Swaps in a minibinder against L-threonylcarbamoyladenylate synthase

The target is an archaeal L-threonylcarbamoyladenylate synthase, or possibly one domain of it: MLIVKGDEEGLKKAAKIVLEGGVIVYPTDTVYGIGCDPYNEEAVKRIIEIKERELKPMPILCSSMEVAKDLIYFSPKGLKLAEIFWPGPLTIVDWLKDNKISILARAGENKLGIRIPDNPLTLKLIQLCGSKLIGTSANKSGLKSPKNSKEVLELLGKDFDLLIDGGDCKYGLPSTVIDLTLNPFRIVREGVIRKEEVMRALV

The starting minibinder is: QHYYEEEGEGEEEEEEEEQEEQQEERRRVLLQKLLEYLEEFREEAKNGEDEEYSERDRRRMLRLIRALLRSILYPSPWDAV

The two are predicted to dock like this:
């Protein structure tokens, strides 16, 4: 396992590893993420093994609204929330558009959670990775989400290819997750953005 | 003979039916993956040569098979950053 800084050279090395089917750990605005190429089923399988987790849907971090629109069919509410909260700590789940996304990453669901993170380092990394990067928390199942590289090593270990050490995450809490494929829609996790704030944005 | 949808009640039943169809499709997709991994597991058991390496690979595959089975039975919420 390599450790690099979030400078241009470090990000390029990390992106090369991702594009070659490797698994990296990287900072975001919320918590540290573990990720890979979302089209690479073997890399996704490796993340599941590293985290010792149940098969749960993993969201995709993306670099732009244009890329997000290639991944899901946005509902009107989804577009409104993205306009208000992105870049930022809201994960929006809507109907799957890009059916080439790993089945294991989706846990077989015909829907996909996506987010544009509010962190310049993370956005540059995602862009270098082909504008899409798996983003699930970098901890073994059942443990808390890590907000710095020291916590990554404590809560996940070293069984991955590269760690980008970008310091402490801005929020230190996971994103809020809203599922717009349900009627009525549901906030399935209250994270950085409070439930009331999301609801007010949809009025 | 035609079924009549009553206002309100028909919409609720239609939504529940659509949700069940989505979950049935999900289970079918995951079951197909499970069968693929079970076949891979069987093939590796037949061709395993390195005792220690093969055993680690078998344990990893069994955990994945178990994770697939549990996900089919008990869908879980999103694990997002």
């Amino acid at each position: 396992m390599l450790i690099v800084k979030g400078d241009e050279e470090g990000l390029k090395k990390a992106a090369k590893i991702v594009l070659e089917g490797g698994v990296i750990v990287y900072p975001t605005d919320t918590v540290y993420g573990i990720g890979c190429d979302p089209y690479n089923e073997e890399a996704v399988k490796r993340i599941i093994e590293i985290k010792e987790r149940e098969l749960k849907p993993m969201p995709i971090l993306c670099s732009s609204m244009e890329v997000a629109k290639d991944l899901i069919y946005f509902s009107p509410k989804g577009l409104k929330l993205a306009e208000i909260f992105w870049p930022g700590p809201l994960t929006i789940v809507d109907w799957l558009k890009d059916n080439k996304i790993s089945i294991l990453a989706r846990a077989g669901e015909n829907k996909l959670g996506i987010r544009i993170p509010d962190n310049p380092l993370t956005l540059k990394l995602i862009q270098l990775c082909g504008s899409k990067l798996i983003g699930t928390s970098a901890n073994k199942s059942g443990l808390k989400s890590p907000k710095n590289s020291k916590e990554v090593l404590e809560l996940l270990g070293k069984d991955f290819d590269l760690l980008i050490d970008g310091g402490d995450c801005k929020y230190g809490l996971p994103s809020t997750v809203i599922d717009l494929t349900l009627n009525p829609f549901r906030i399935v996790r209250e994270g950085v953005i409070r439930k009331e704030e999301v609801m007010r944005a949809l009025v | 003979q035609h079924y009549y949808e009553e206002e309100g009640e028909g919409e609720e039943e239609e939504e529940e039916e659509e949700q069940e169809e989505q979950q049935e499709e999900r289970r079918r997709v995951l079951l197909q993956k499970l069968l693929e991994y079970l076949e891979e597991f069987r093939e590796e058991a037949k061709n395993g040569e390195d005792e220690e390496y093969s055993e680690r690979d078998r344990r990893r595959m069994l955990r994945l098979i178990r994770a697939l089975l549990r996900s089919i039975l008990y869908p879980s919420p999103w694990d997002a950053v």

Every structure and every effect on binding here comes from computation, not from experiment.

Trial 1, E15Q/W78Y/V81P, leaves computed binding about level and is not kept. The binder's Gln15 hydrogen-bonds to target Asn183, as the glutamate did. In the binder's tail, Tyr78 covers less of the target than tryptophan but hydrogen-bonds to the backbone of Met58 and Gly113, while Pro81 loses the valine's contacts with target Val31 and Leu61. Gains and losses may cancel.

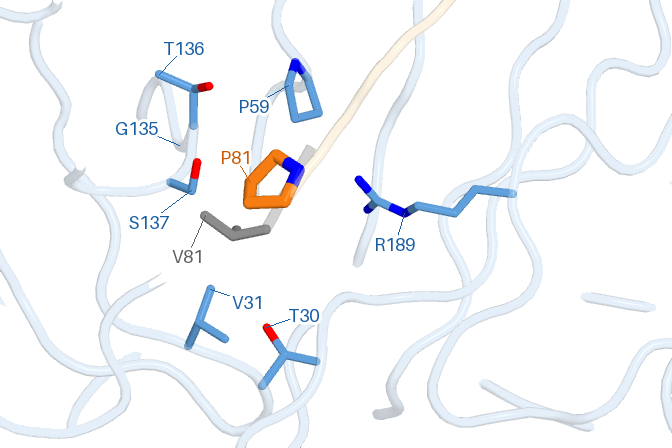
V81P near target Val31, Pro59 and Thr136, with the old side chain gray, the new one orange and target residues blue. Dashes in these pictures mark polar contacts in a single prediction; the text counts only contacts that most of the models share.

With E15R/L68Y/R70I, trial 2 ranks worse. The binder's Arg15 still reaches target Asn183, and Tyr68 adds target Leu104 to the leucine's contact with Leu55. Ile70 stays against target Glu54 but cannot form the arginine's salt bridge. That is a plausible cost, though no swap is isolated.

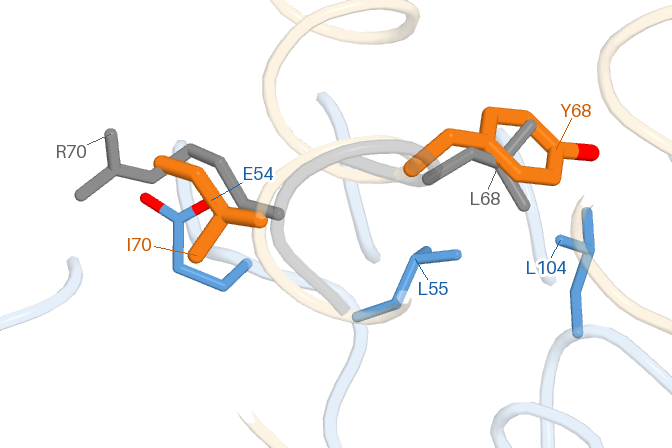
L68Y and R70I with target Glu54, Leu55 and Leu104.

Trial 3 makes K33N/R60N/D79T, and predicted affinity falls sharply. The model cannot place this variant reliably, so only the old contacts offer clues. The binder's Lys33 paired with target Glu41, Arg60 lay against target Glu49, and Asp79 formed salt bridges with target Lys51 and Arg53. Neutralizing them together probably removes too much charge complementarity.

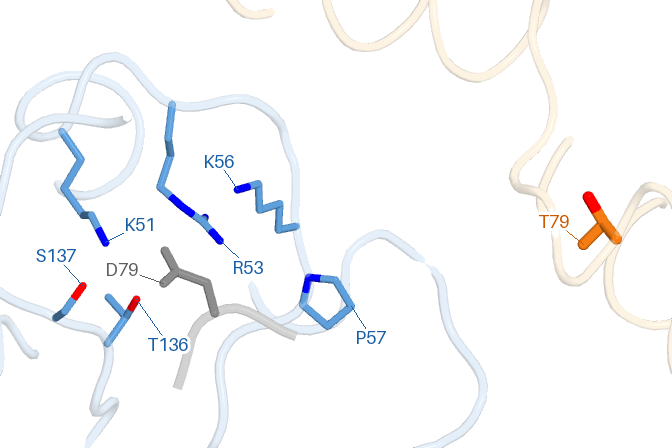
D79T, laid onto the earlier design's pose, with target Lys51, Arg53 and Thr136.

V29F/L64E, in trial 4, ranks far worse, again without a trustworthy pose. The binder's Val29 had rested on target Ile103, and Leu64 on target Lys45. Phenylalanine may be too bulky for the first site, or glutamate too polar for the second, where the lysine's hydrocarbon stem could matter more than its charge.

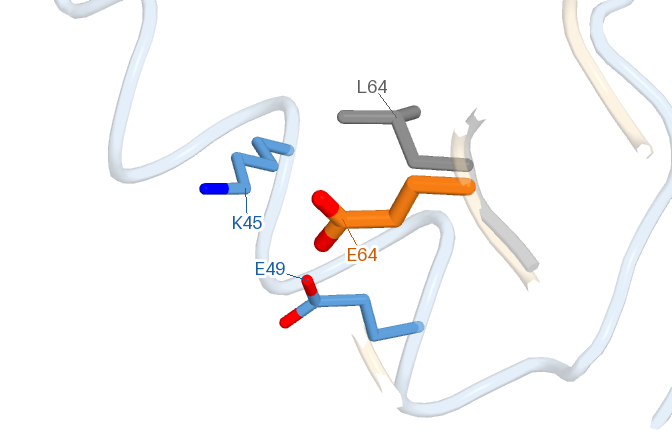
L64E, laid onto the earlier design's pose, with target Lys45 and Glu49.

Trial 5, R26K/L68Y, is far less likely to bind, by the model, and its placement is uncertain. The binder's Arg26 had hydrogen-bonded to the backbone of target Ala107 while pairing with Glu109, which lysine's single amine may not manage. Tyr68, replacing the leucine beside target Leu55, still allowed a pose in trial 2. That casts suspicion on Lys26 without clearing the tyrosine.

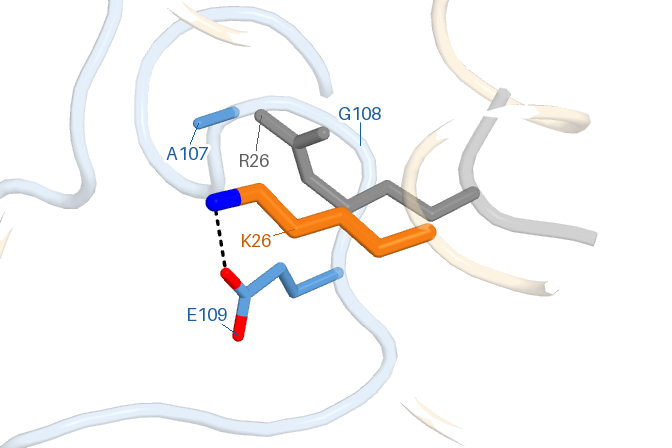
R26K with target Ala107, Gly108 and Glu109.

In trial 6, Q1M/Y3S makes no real difference to the ranking. Both positions lie in the binder's N-terminal loop and have no lasting contact with the target before or after. The starting sequence remains the working design.

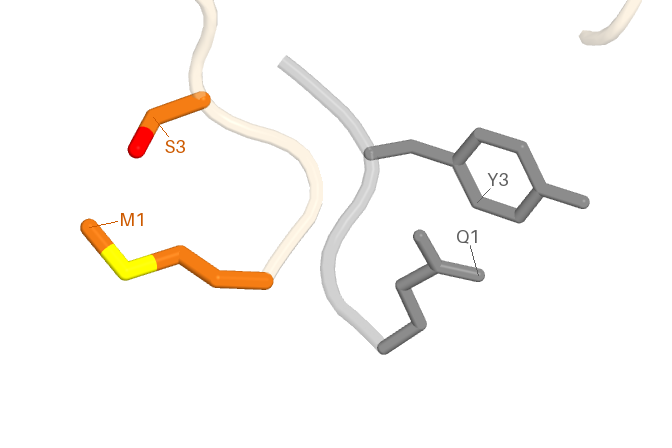
Q1M and Y3S, with the old binder laid onto the new pose and no target residue close enough to draw.

Trial 7 brings E7L/L64F, and computed binding goes up. On the binder's second helix, Leu64 met only target Lys45, whereas Phe64 also reaches Ile48 and Leu104, so the larger ring seems to cover this nonpolar patch more fully. The binder's Leu7 settles against target Asn183, where the glutamate had no stable contact, and Met61 now meets target Lys45. Either swap could be responsible, and both enter the working design.

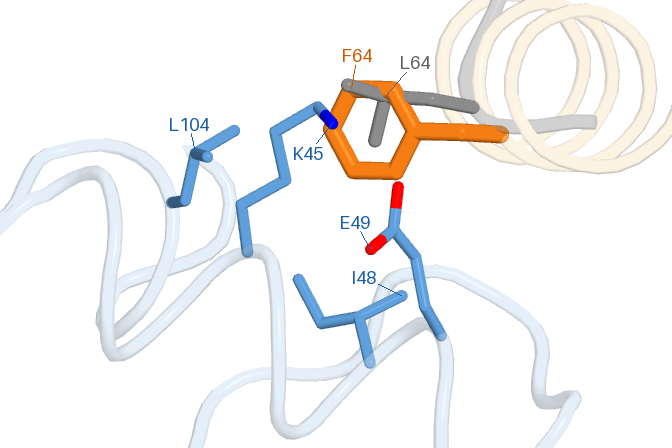
L64F with target Lys45, Ile48, Glu49 and Leu104.

After R26N/M61N in trial 8, predicted affinity falls steeply. The binder's Asn26 hydrogen-bonds to the backbone of target Gly108 but, being short and neutral, loses the salt bridge to Glu109. Asn61 only grazes target Lys45, which the methionine leaned on. Both helices give something up, and the blame cannot be divided.

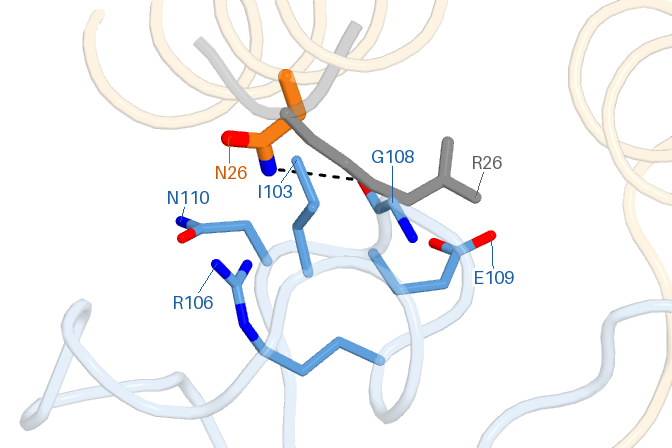
R26N with target Ile103, Gly108 and Glu109, the old binder laid onto the new pose.

Trial 9, Y74H/P77G, ranks about the same and is not carried forward. Binder position 74 has no persistent target contact with either side chain, and Gly77 skims target Lys56 and Pro57 much as the proline did. These loop positions seem to contribute little directly.

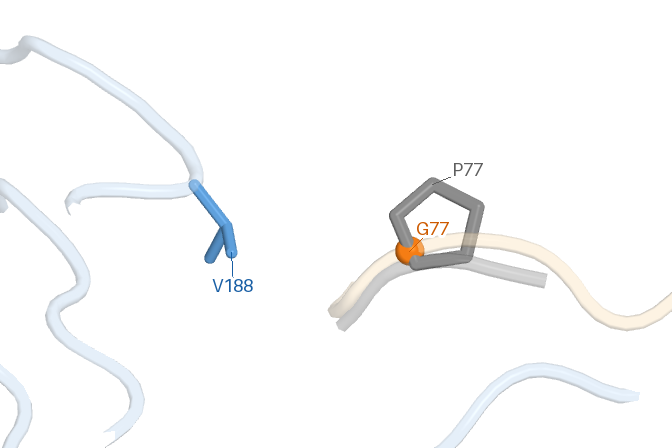
P77G with target Val188.

Y3F/V81A, in trial 10, leaves predicted affinity essentially unchanged and is set aside. The binder's Tyr3, which in the working design lies against target Phe185 and Met199, loses those contacts as phenylalanine. Ala81 gives up the valine's place among target Val31, Leu61 and Thr136, along with its backbone hydrogen bonds. The contacts do not explain why this costs so little.

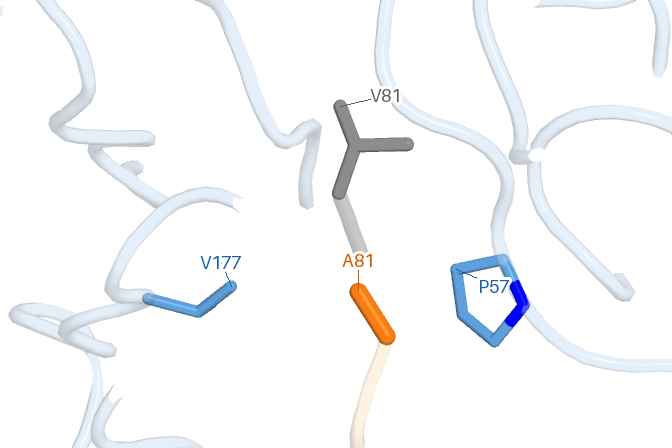
V81A with target Pro57 and Val177, the old binder laid onto the new pose.

Trial 11 makes D50N/W78A, and computed binding holds steady. Binder position 50 stays off the interface. Trp78 had spread across target residues including Pro57, Met58, Pro59 and Val93, and alanine keeps only Pro57. A new salt bridge from binder Asp79 to target Lys56 may compensate, or the indole may matter less than its size suggests. Neither swap is kept.

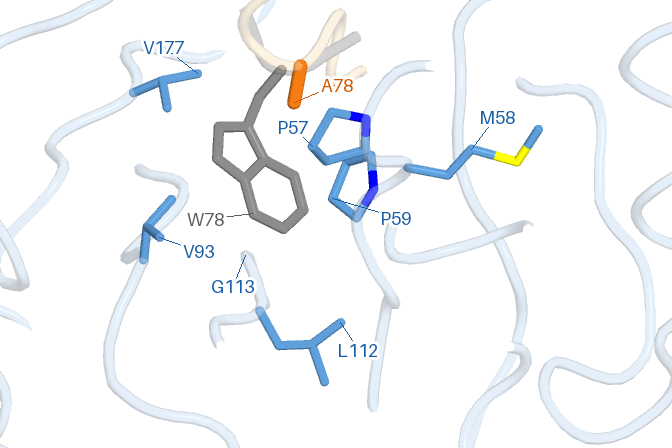
W78A with target Pro57, Met58, Pro59 and Val93.

With S71W/P77Q/W78I, trial 12 ranks far worse. The binder's Trp71 keeps the serine's hydrogen bond to the backbone of target Leu55 and extends to Lys56, Leu104 and Ala107. Gln77 only brushes the target, and Ile78 sits on target Pro57, Pro59 and Val177. Meanwhile binder Arg26 loses its bonds to target Ala107 and Glu109, and Met61 leaves target Lys45. Bulk at 71 may be displacing Arg26, though these swaps are not separated.

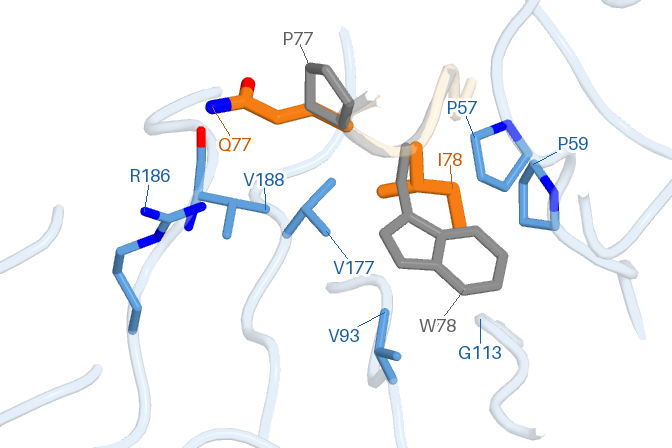
W78I and P77Q with target Pro57, Pro59, Val177 and Val188.

In trial 13, V29A/F64V sends computed binding down. The binder's Ala29 still touches target Ile103. Val64 meets target Lys45 and Glu49 but falls short of Ile48 and Leu104, and binder Met61 slips off Lys45. This fits a preference for a large nonpolar side chain at 64, although trimming position 29 may contribute.

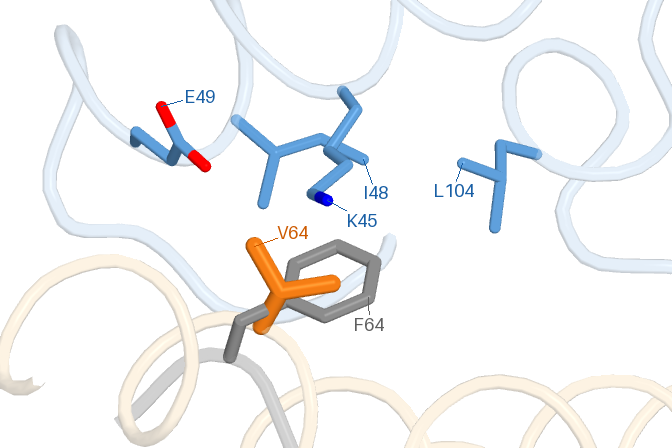
F64V with target Lys45, Ile48, Glu49 and Leu104.

Trial 14, E18Q/Y74H/W78I, is more likely to bind, by the model. Binder positions 18 and 74 hold no stable target contact before or after. Ile78 retains target Pro57, Met58 and Pro59, and trades the tryptophan's other partners, including Val93, for Val177. A compact hydrophobe may suit that surface, but Ile78 also appeared in trial 12, and binder Arg26 loses its hydrogen bond to target Ala107 here too, so the contacts do not clearly explain the gain. All three swaps join the working design.

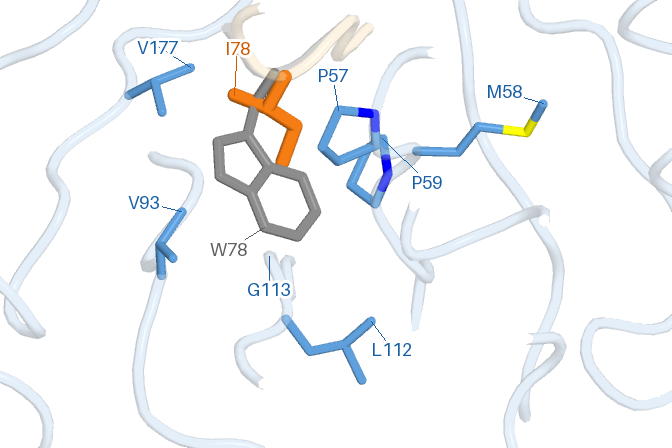
W78I with target Pro57, Met58, Pro59, Val93 and Val177.

Trial 15 introduces E5D/A67P/P77K, and predicted affinity falls a long way. The binder's Asp5 does not engage the target, and Lys77 makes only glancing contact, like the proline before it. Pro67 meets target Glu54 more fully than alanine did, but it lies within the second helix and lacks the amide hydrogen a helix needs. Distortion there could explain why binder Arg60 and Met61 lose target Glu49 and Lys45.

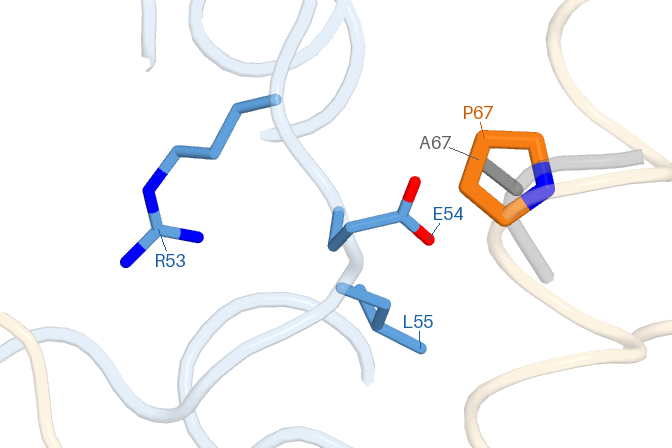
A67P with target Arg53, Glu54 and Leu55.

L7Y/R26S, in trial 16, ranks worse. By now binder position 7 has no lasting target contact as either leucine or tyrosine. Ser26 hydrogen-bonds to target Arg106 but gives up the arginine's contact with Gly108 and Glu109, which seems the likelier cost.

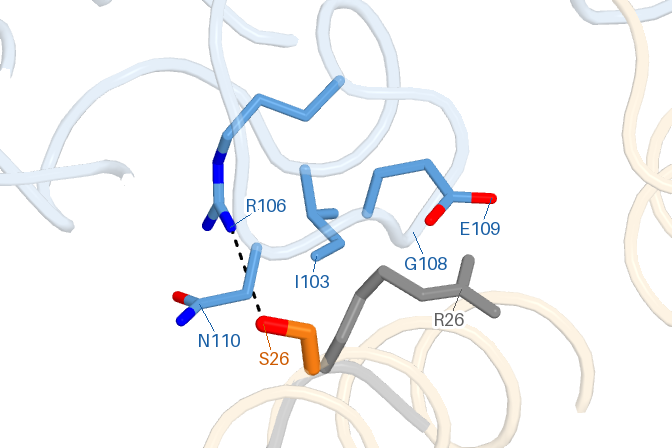
R26S with target Arg106, Gly108 and Glu109, the old binder laid onto the new pose.

Trial 17, Y3S/E14R, leaves computed binding about where it was and is not kept. Neither binder position engages the target before or after. A close approach of like charges, binder Glu40 and target Glu42, disappears without evident benefit.

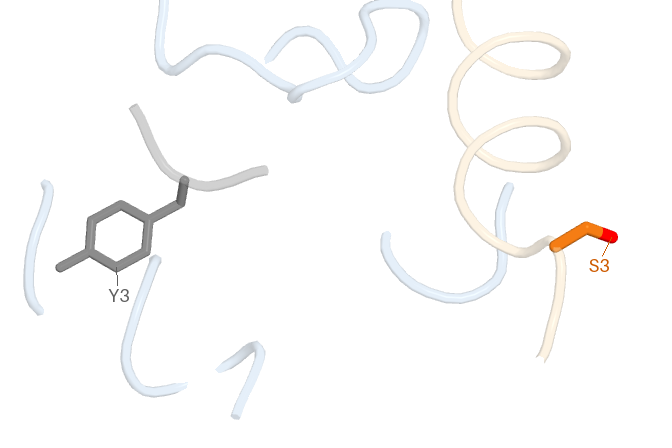
Y3S, with the old binder laid onto the new pose and no target residue close enough to draw.

The best design overall comes from trial 14 and carries E7L/E18Q/L64F/Y74H/W78I. It ranks better than the start, and its interface is predicted with confidence: QHYYEELGEGEEEEEEEQQEEQQEERRRVLLQKLLEYLEEFREEAKNGEDEEYSERDRRRMLRFIRALLRSILHPSPIDAV

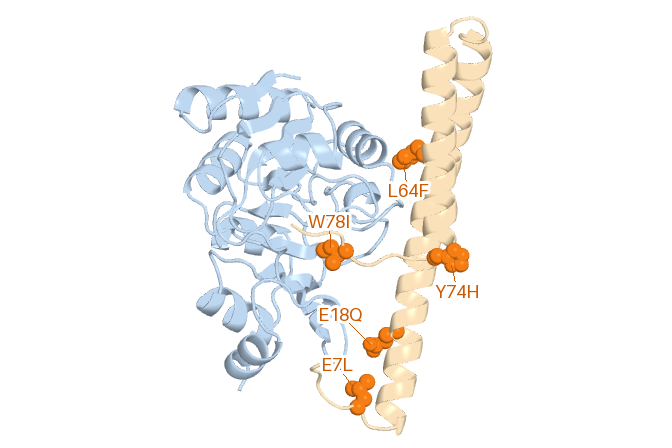
The whole final complex, with the target pale blue, the binder pale orange and the side chains that differ from the start as orange spheres.

The predictions favor a binder that meets this target with two helices and a tail, though every lesson rests on swaps made in combination. On the first helix they favor arginine at 26, lying along target Gly108 and Glu109, since every variant replacing it ranks worse. Nearby, the binder's nonpolar Val29 and Leu30 cover target Ile103 and Leu55, and Lys33 pairs with target Glu41. On the second helix they favor a large hydrophobe such as phenylalanine at 64, reaching target Ile48 and Leu104, supported by binder Met61 and Arg60 against target Lys45 and Glu49.

In the binder's tail, the favored design keeps an acidic Asp79 against target Lys51 and Arg53, and an isoleucine at 78 beside target Pro57 and Pro59. Positions 78 and 81 tolerate smaller side chains despite their broad contacts, and the N-terminal residues seem to matter little. The predictions argue against neutralizing the binder's charged contacts, putting polar residues at 61 or 64, adding bulk at 29, 68 or 71, and placing proline inside the second helix.